# Reshaping an antibody against a GYD domain protein

A tryptophan sits in a loop just past a helix of the GYD domain-containing protein from a Paracoccaceae bacterium. Around it lies a mixed surface of phenylalanines, small residues and scattered charges, the site approached by this antibody Fv.

Target: MKTYIVYGRSNSEYASGMVSKPQNRIDVVKPMLDQFNIKIREFLFTSSESFNFFSIVEAENDSDVEALSAVVFSSGTWDSMHWSRAYDSQEYKKIYEKAHDGVNSYVTSMQLAGDG

Starting antibody: VH: EVQLVQSGAEVKKPGASVKVSCKASGFTSTLYIIHWVRQRPGQGLEWIGWIYVKSLVTMFDPKFQGKARITVDASISTAYLELSRLRSDDTAVYYCSRDNLKYWGQGTLVTVSS VL: AVVMTQTPLSLPVTLGQPASISCKSSQSLLDFMGMDLLNWFQQRPGQSPKRLIYLADQRDSGVPDRFSGSGSGTDFTLKISRVEAEDLGVYYCWQNAFAVHTFGQGTKLEIK

Co-folded model of the target and the binder:
Amino acid sequence: MKTYIVYGRSNSEYASGMVSKPQNRIDVVKPMLDQFNIKIREFLFTSSESFNFFSIVEAENDSDVEALSAVVFSSGTWDSMHWSRAYDSQEYKKIYEKAHDGVNSYVTSMQLAGDG
Amino acid sequence: EVQLVQSGAEVKKPGASVKVSCKASGFTSTLYIIHWVRQRPGQGLEWIGWIYVKSLVTMFDPKFQGKARITVDASISTAYLELSRLRSDDTAVYYCSRDNLKYWGQGTLVTVSS
Amino acid sequence: AVVMTQTPLSLPVTLGQPASISCKSSQSLLDFMGMDLLNWFQQRPGQSPKRLIYLADQRDSGVPDRFSGSGSGTDFTLKISRVEAEDLGVYYCWQNAFAVHTFGQGTKLEIK
């Protein structure tokens, strides 16, 4: 299971609907996400200019998140929809351990080529 | 201001293919879904499918799977519907639409006859 | 796929009287915030369809207030409080709650 952020901005038609009829049906989200093998960890709204929706989800494959994003955007309630792979602090350290190892190999290659 | 302009009417023989274009102008968003809808003579609206221009992911009503193909040339803001192995019952007006079917093209009549 | 069932398929009306059209979906159209992803369209003879209602009950810009949408989940209604001659045509419901979007069969509004 990998961690992803999913965020977007709902459109003005959706905002009008929410002002007209405020509701919360987060309970309907889980069955939809189960069809994509996606688990939700966080589901938040915010007042950023760039996006007003933010979530943290878990999925096995990037393609599952891309497929979900396309389907969600097809509902016509979004101006934008984005996702990104995310890493916790331990995963982040391991990524930079790989970079550290690559720098040593890269420096070795540069030393061999440039020692002239 | 905003506009969807479709290519002109087509007359085809059974077994042929057709490619209908839909050019968008006046829209500001670069993230969008294009829908295709058909209407056979004297019948209701049938949703064919959509394409999401960001990822080029497509979705079709099952009865059009393998029959229809939807593509986009983003450089000229133009979407295409291609229908293959045409039959007489594919005679219809084909519409493109955008922004959750708020904006519609003028429709393209495709006539399939021997 | 989600099946959208409209009733009646033909609705004879007298001008100036109310009209009511039902649309039922085989599955709930509610999204994660409880918004119903159900839309209503009008098609006048020889014209492209025109969206009237989005999110089950929100009128599009320029749509007369004699049109109203209601319902939630699986059962939806379009009402015209006083039918005018320009309202004659075919009305469709359409769901965008699922990846495969579907229209109802249409309801023809015609003079009695």

Every structure and effect below was computed, so each is a plausible prediction that no experiment has checked. Antibody residues carry H: or L: for the heavy or light chain, numbered sequentially along each; target residues have no prefix. Each mutant was built on the baseline, the best design so far, and replaced it only by ranking higher.

1. L:Phe32Leu with L:Asn96Gly ranked level with the starting design. In CDR-L1, leucine kept the backbone hydrogen bonds to Arg25 and Ile26 and still touched Val29 and Phe43, though not Trp78. In CDR-L3, glycine gave up a hydrogen bond to Ser75.

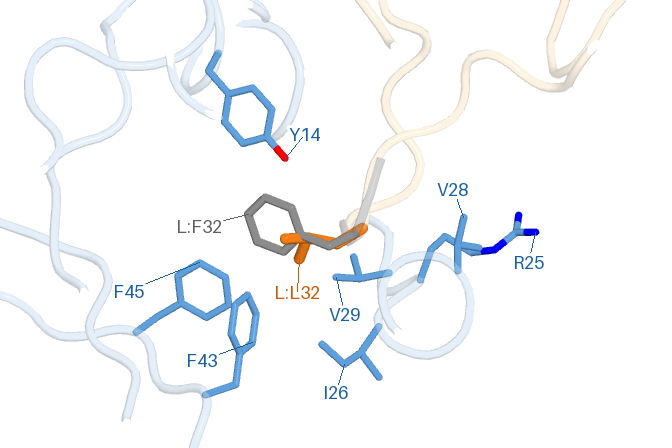
L:Phe32Leu near Ile26, Val29 and Phe43, with the old side chain gray, the new one orange and target residues blue. Throughout, dashed lines are the polar contacts of just the one model drawn; the text follows the consensus of the predictions, so the two can differ.

2. H:Leu31Phe and H:Ile33Leu, both in CDR-H1, were predicted to strengthen binding and became the baseline. Their own contacts did not explain it, since both positions loosened their hold on the target. Elsewhere, L:Phe32 reached Phe53 and Val72, while CDR-H2 lost hydrogen bonds.

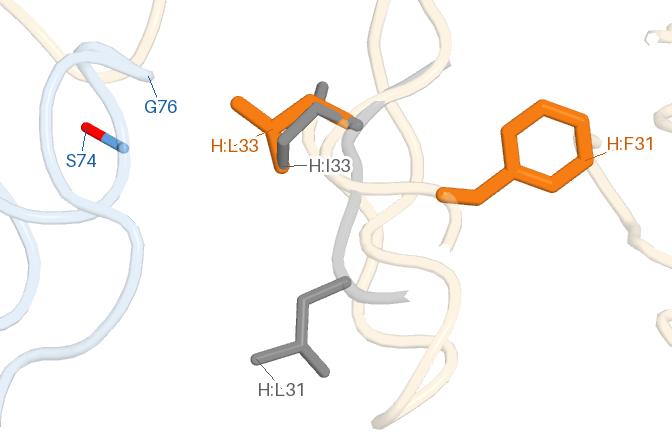
H:Ile33Leu and H:Leu31Phe with Ser74 and Gly76, the old binder overlaid on the new pose.

3. Combining H:Lys102Asn, L:Gly34Asp, L:Met35Phe and L:Gln58Leu left the ranking essentially unchanged. The pose shifted, and CDR-L1 gained a salt bridge to Arg25 and packing against Met18 and Lys21. Losing the CDR-H3 salt bridge to Glu13 and the CDR-L2 hydrogen bond to Ser20 may have offset this.

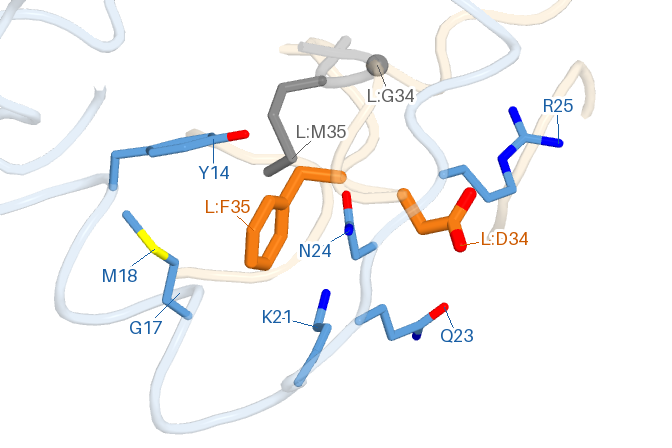
L:Met35Phe and L:Gly34Asp near Tyr14, Met18, Lys21 and Arg25.

4. L:Phe32Thr plus L:Gly34Leu ranked lower. The phenylalanine had nestled among Val29, Phe43, Phe53, Val72 and Trp78, whereas threonine only grazed Val28. L:Leu34 reached Gln23 and Val28, but the pose moved and L:Asp31 lost its hydrogen bond to Tyr14. Threonine was probably too small and polar for this hydrophobic patch.

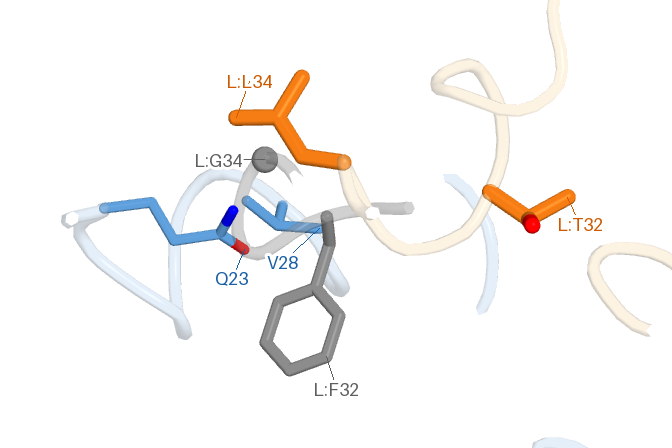
L:Phe32Thr and L:Gly34Leu with Gln23 and Val28, the old binder overlaid on the new pose.

5. H:Leu33Arg and L:Leu37Pro made no appreciable difference. Arginine lay against Phe73 and hydrogen-bonded to its backbone, where leucine had made only glancing contacts nearby. Proline removed a marginal CDR-L1 contact with Tyr14, Ser75 and Thr77.

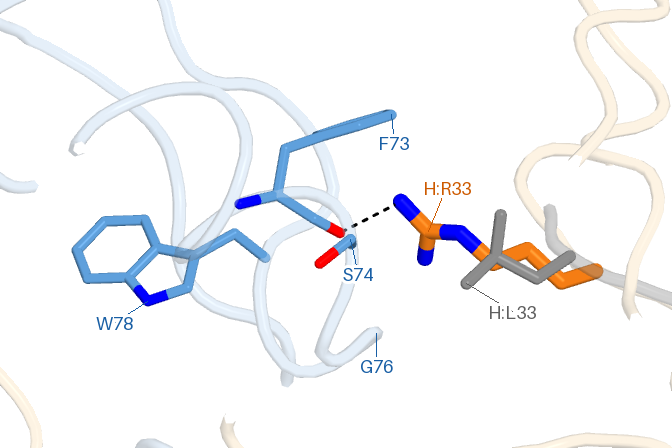
H:Leu33Arg beside Phe73, Ser74 and Gly76.

6. The CDR-L3 pair L:Asn96Ser and L:His101Leu ranked alongside the baseline. Serine preserved the hydrogen bond to the Ser75 backbone and added packing there. Leucine could not reproduce histidine's bond to the Ser74 backbone, and the pose shifted.

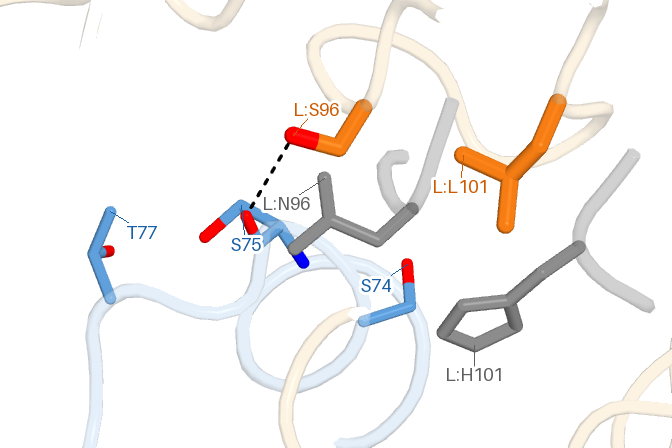
L:Asn96Ser and L:His101Leu near Ser74, Ser75 and Thr77.

7. With H:Leu33Ile and L:Met35Ile, predicted binding held steady. The restored H:Ile33 packed against Phe73 and Ser74, and L:Ile35 added Met18 to methionine's contacts with Tyr14 and Gly17. Meanwhile, L:Phe32 let go of Phe53 and Val72.

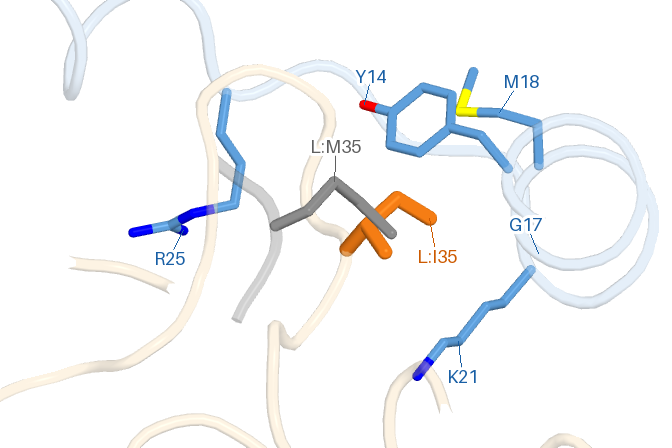
L:Met35Ile beside Tyr14, Gly17 and Met18.

8. H:Tyr32Thr, L:Asp31Ile, L:Leu55Lys and L:Phe98Tyr together ranked far lower. The complex could no longer be placed reliably, leaving no new contacts to interpret. H:Tyr32 and L:Phe98 had made little or no contact, but L:Asp31 and L:Leu55 had both engaged Tyr14. Losing the aspartate's hydrogen bond and charging the leucine's position were plausible causes, neither tested alone.

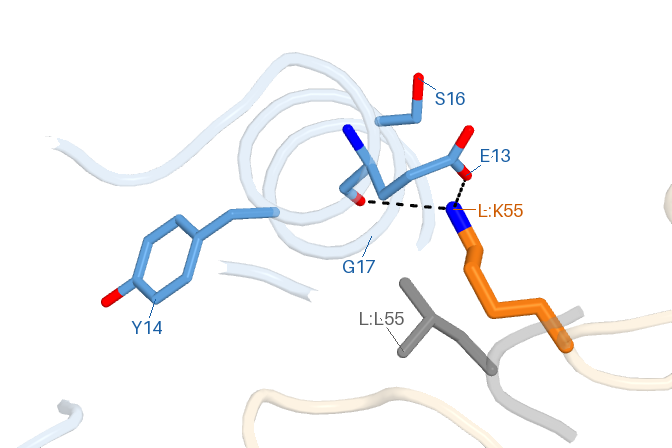
L:Leu55Lys with Glu13, Tyr14 and Gly17.

9. H:Leu33Ile with L:Met33Lys was predicted to weaken binding. The methionine had lain among Tyr14, Phe43, Phe45 and Phe53; lysine touched Tyr14, Met18 and Phe45. H:Ile33 again met Phe73 and Ser74, as in the neutral mutant 7, so the likelier cost was placing a charge in greasy surroundings.

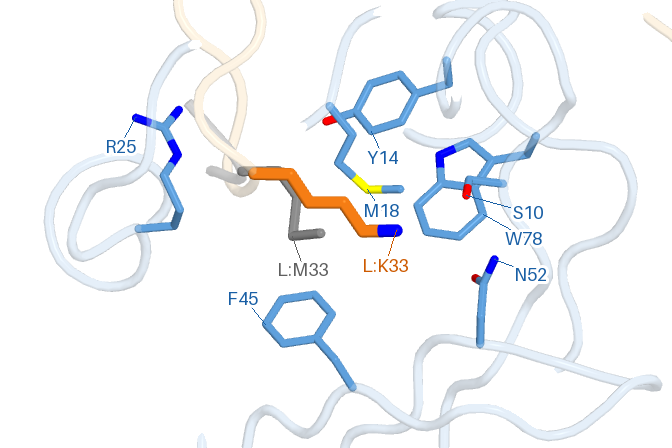
L:Met33Lys near Tyr14, Met18 and Phe45, the old binder overlaid on the new pose.

10. L:Asp57Tyr and L:Gln58Tyr, in CDR-L2, ranked about the same as the baseline. A salt bridge to Lys21 became a hydrogen bond, and position 58 kept Gly17 but lost its bond to Ser20. The pose shifted, yet those original polar links appeared replaceable.

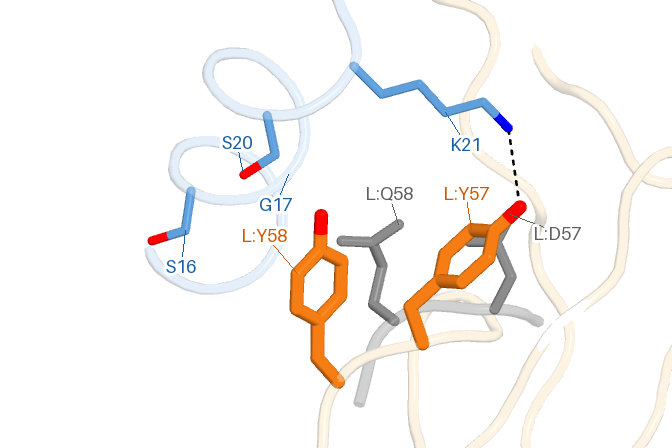
L:Gln58Tyr and L:Asp57Tyr beside Gly17, Ser20 and Lys21.

11. The ranking fell with H:Tyr52Arg and L:Leu37Tyr. L:Tyr37 turned faint contacts into packing against Tyr14 and hydrogen bonds to Ser75 and Thr77. In CDR-H2, arginine still touched Phe73, although H:Trp50 lost Ser74. The contacts offered no clear explanation, but arginine may have been a poorer partner for Phe73 than tyrosine.

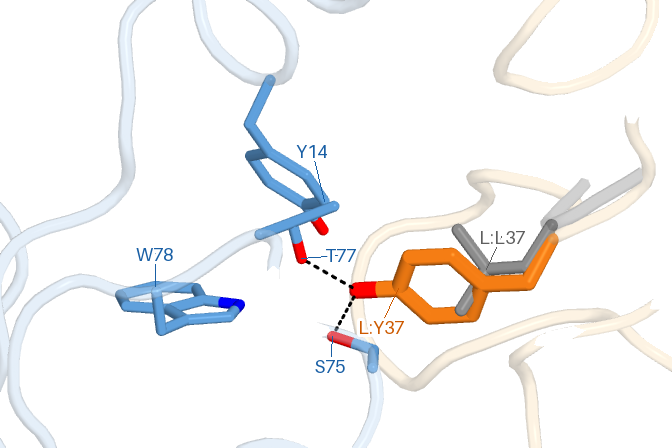
L:Leu37Tyr near Tyr14, Ser75 and Thr77.

12. H:Val57Ile and L:Met35Ile ranked higher and were carried forward. In CDR-H2, the longer isoleucine reached Glu66 and Ala70, where valine had made no lasting contact. L:Ile35 again added Met18, and the shifted pose brought H:Phe31 onto Phe73, Ser80 and Met81. Comparison with mutant 7 hinted that H:Ile57 mattered, though the two also differed at H:33.

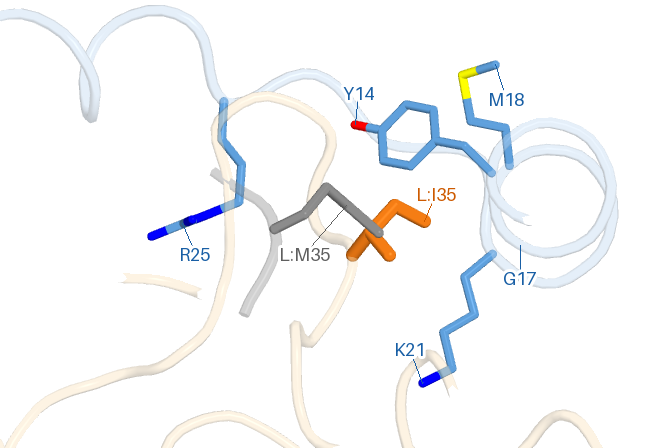
L:Met35Ile against Tyr14, Gly17 and Met18.

13. Pairing H:Phe31His with L:Leu55Asp weakened predicted binding. Histidine retained the packing against Phe73, Ser80, Met81 and His82, adding a hydrogen bond to the Met81 backbone. Aspartate lost leucine's light contacts around Tyr14 and put negative charge in Glu13's neighborhood. Either gain in polarity could have been responsible.

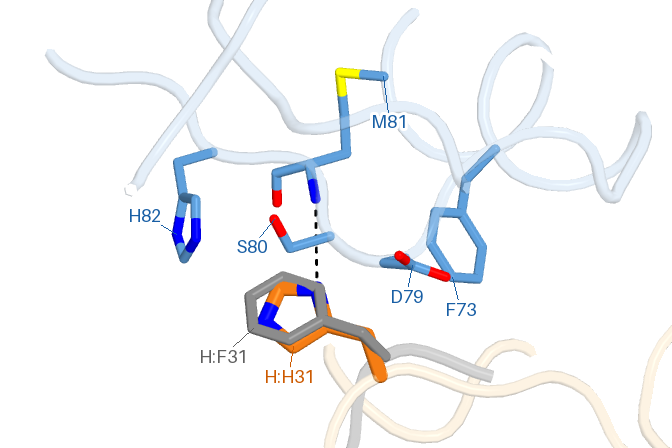
H:Phe31His beside Phe73, Ser80, Met81 and His82.

14. H:Tyr52His plus L:Leu55Ile ranked below the baseline. The smaller histidine kept Phe73 but no longer reached Ala70, while isoleucine settled against Gly17. The pose moved, pulling H:Phe31 away from Phe73, Ser80 and Met81, a loss that new hydrogen bonds from H:Asn100 apparently did not repay.

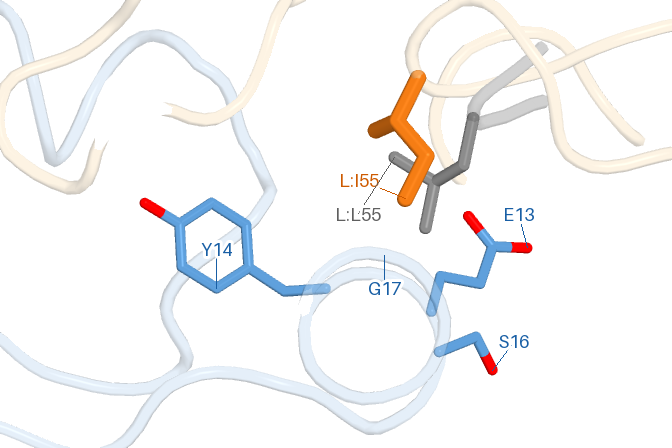
L:Leu55Ile near Glu13, Tyr14 and Gly17.

15. H:Leu56Gly, L:Phe32Tyr, L:Asp36Ser and L:Asn96Ser were predicted to strengthen binding, giving a new baseline. Tyrosine stayed against Ile26, Phe43 and Phe45, traded Val29 for Trp78, and kept the backbone bond to Arg25 but not Ile26. L:Ser96 added packing at Ser75, H:56 remained out of contact, and both salt bridges to Lys21 disappeared. No single substitution could be credited.

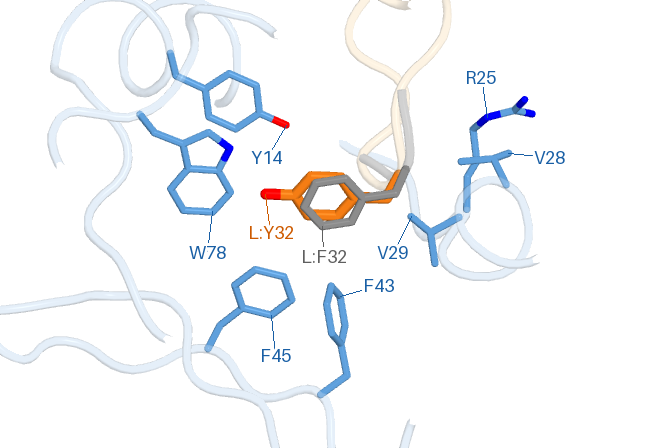
L:Phe32Tyr among Arg25, Phe43, Phe45 and Trp78.

16. H:Phe31Tyr with L:Tyr54Glu ranked lower. H:Tyr31 gained a hydrogen bond to His82 but lost Met81. In the framework, glutamate replaced a ring resting on Glu13 with a like charge, and the salt bridge from L:Arg51 to Glu13 vanished. Repulsion was a likely contributor, although L:Tyr32 also lost Trp78.

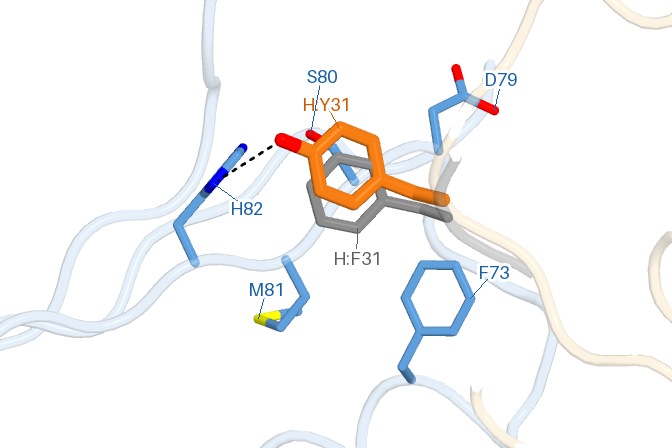
H:Phe31Tyr beside Phe73, Ser80 and His82.

Mutant 15 was the best design overall, combining its substitutions with those of mutants 2 and 12. It ranked far higher than the start, and its interface was predicted with moderate confidence.

Final antibody: VH: EVQLVQSGAEVKKPGASVKVSCKASGFTSTFYLIHWVRQRPGQGLEWIGWIYVKSGITMFDPKFQGKARITVDASISTAYLELSRLRSDDTAVYYCSRDNLKYWGQGTLVTVSS VL: AVVMTQTPLSLPVTLGQPASISCKSSQSLLDYMGISLLNWFQQRPGQSPKRLIYLADQRDSGVPDRFSGSGSGTDFTLKISRVEAEDLGVYYCWQSAFAVHTFGQGTKLEIK

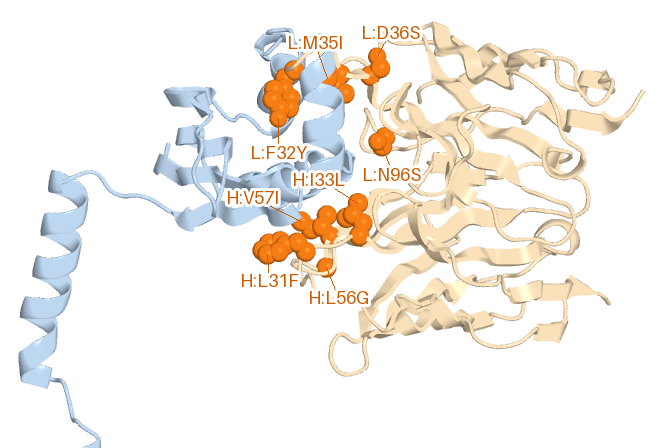
The final complex, with the target pale blue, the antibody pale orange and side chains that differ from the start as orange spheres.

## What the predictions favor

On the light chain, the predictions favored a large, mostly hydrophobic side chain at L:32, facing Phe43, Phe45 and Trp78: tyrosine, phenylalanine or leucine rather than threonine. Tyr14 and Met18 suited nonpolar partners at L:Met33 and L:Ile35, alongside the hydrogen bond from L:Asp31 to Tyr14. Near Glu13, they favored keeping L:Arg51, L:Tyr54 and L:Leu55. At L:96, serine or asparagine could bond to the Ser75 backbone.

On the heavy chain, they favored H:Phe31 and H:Tyr52 against Phe73, and H:Ile57 against Glu66 and Ala70. H:33 was more tolerant, accepting leucine, isoleucine or arginine.

The changes to avoid appeared to be a much smaller L:32, a charge at L:33 or L:55, and more acid near Glu13. Salt bridges to Lys21 seemed dispensable, and extra hydrogen bonds did not guarantee a higher rank. Because substitutions always came in groups, these preferences remain inferences about predicted binding.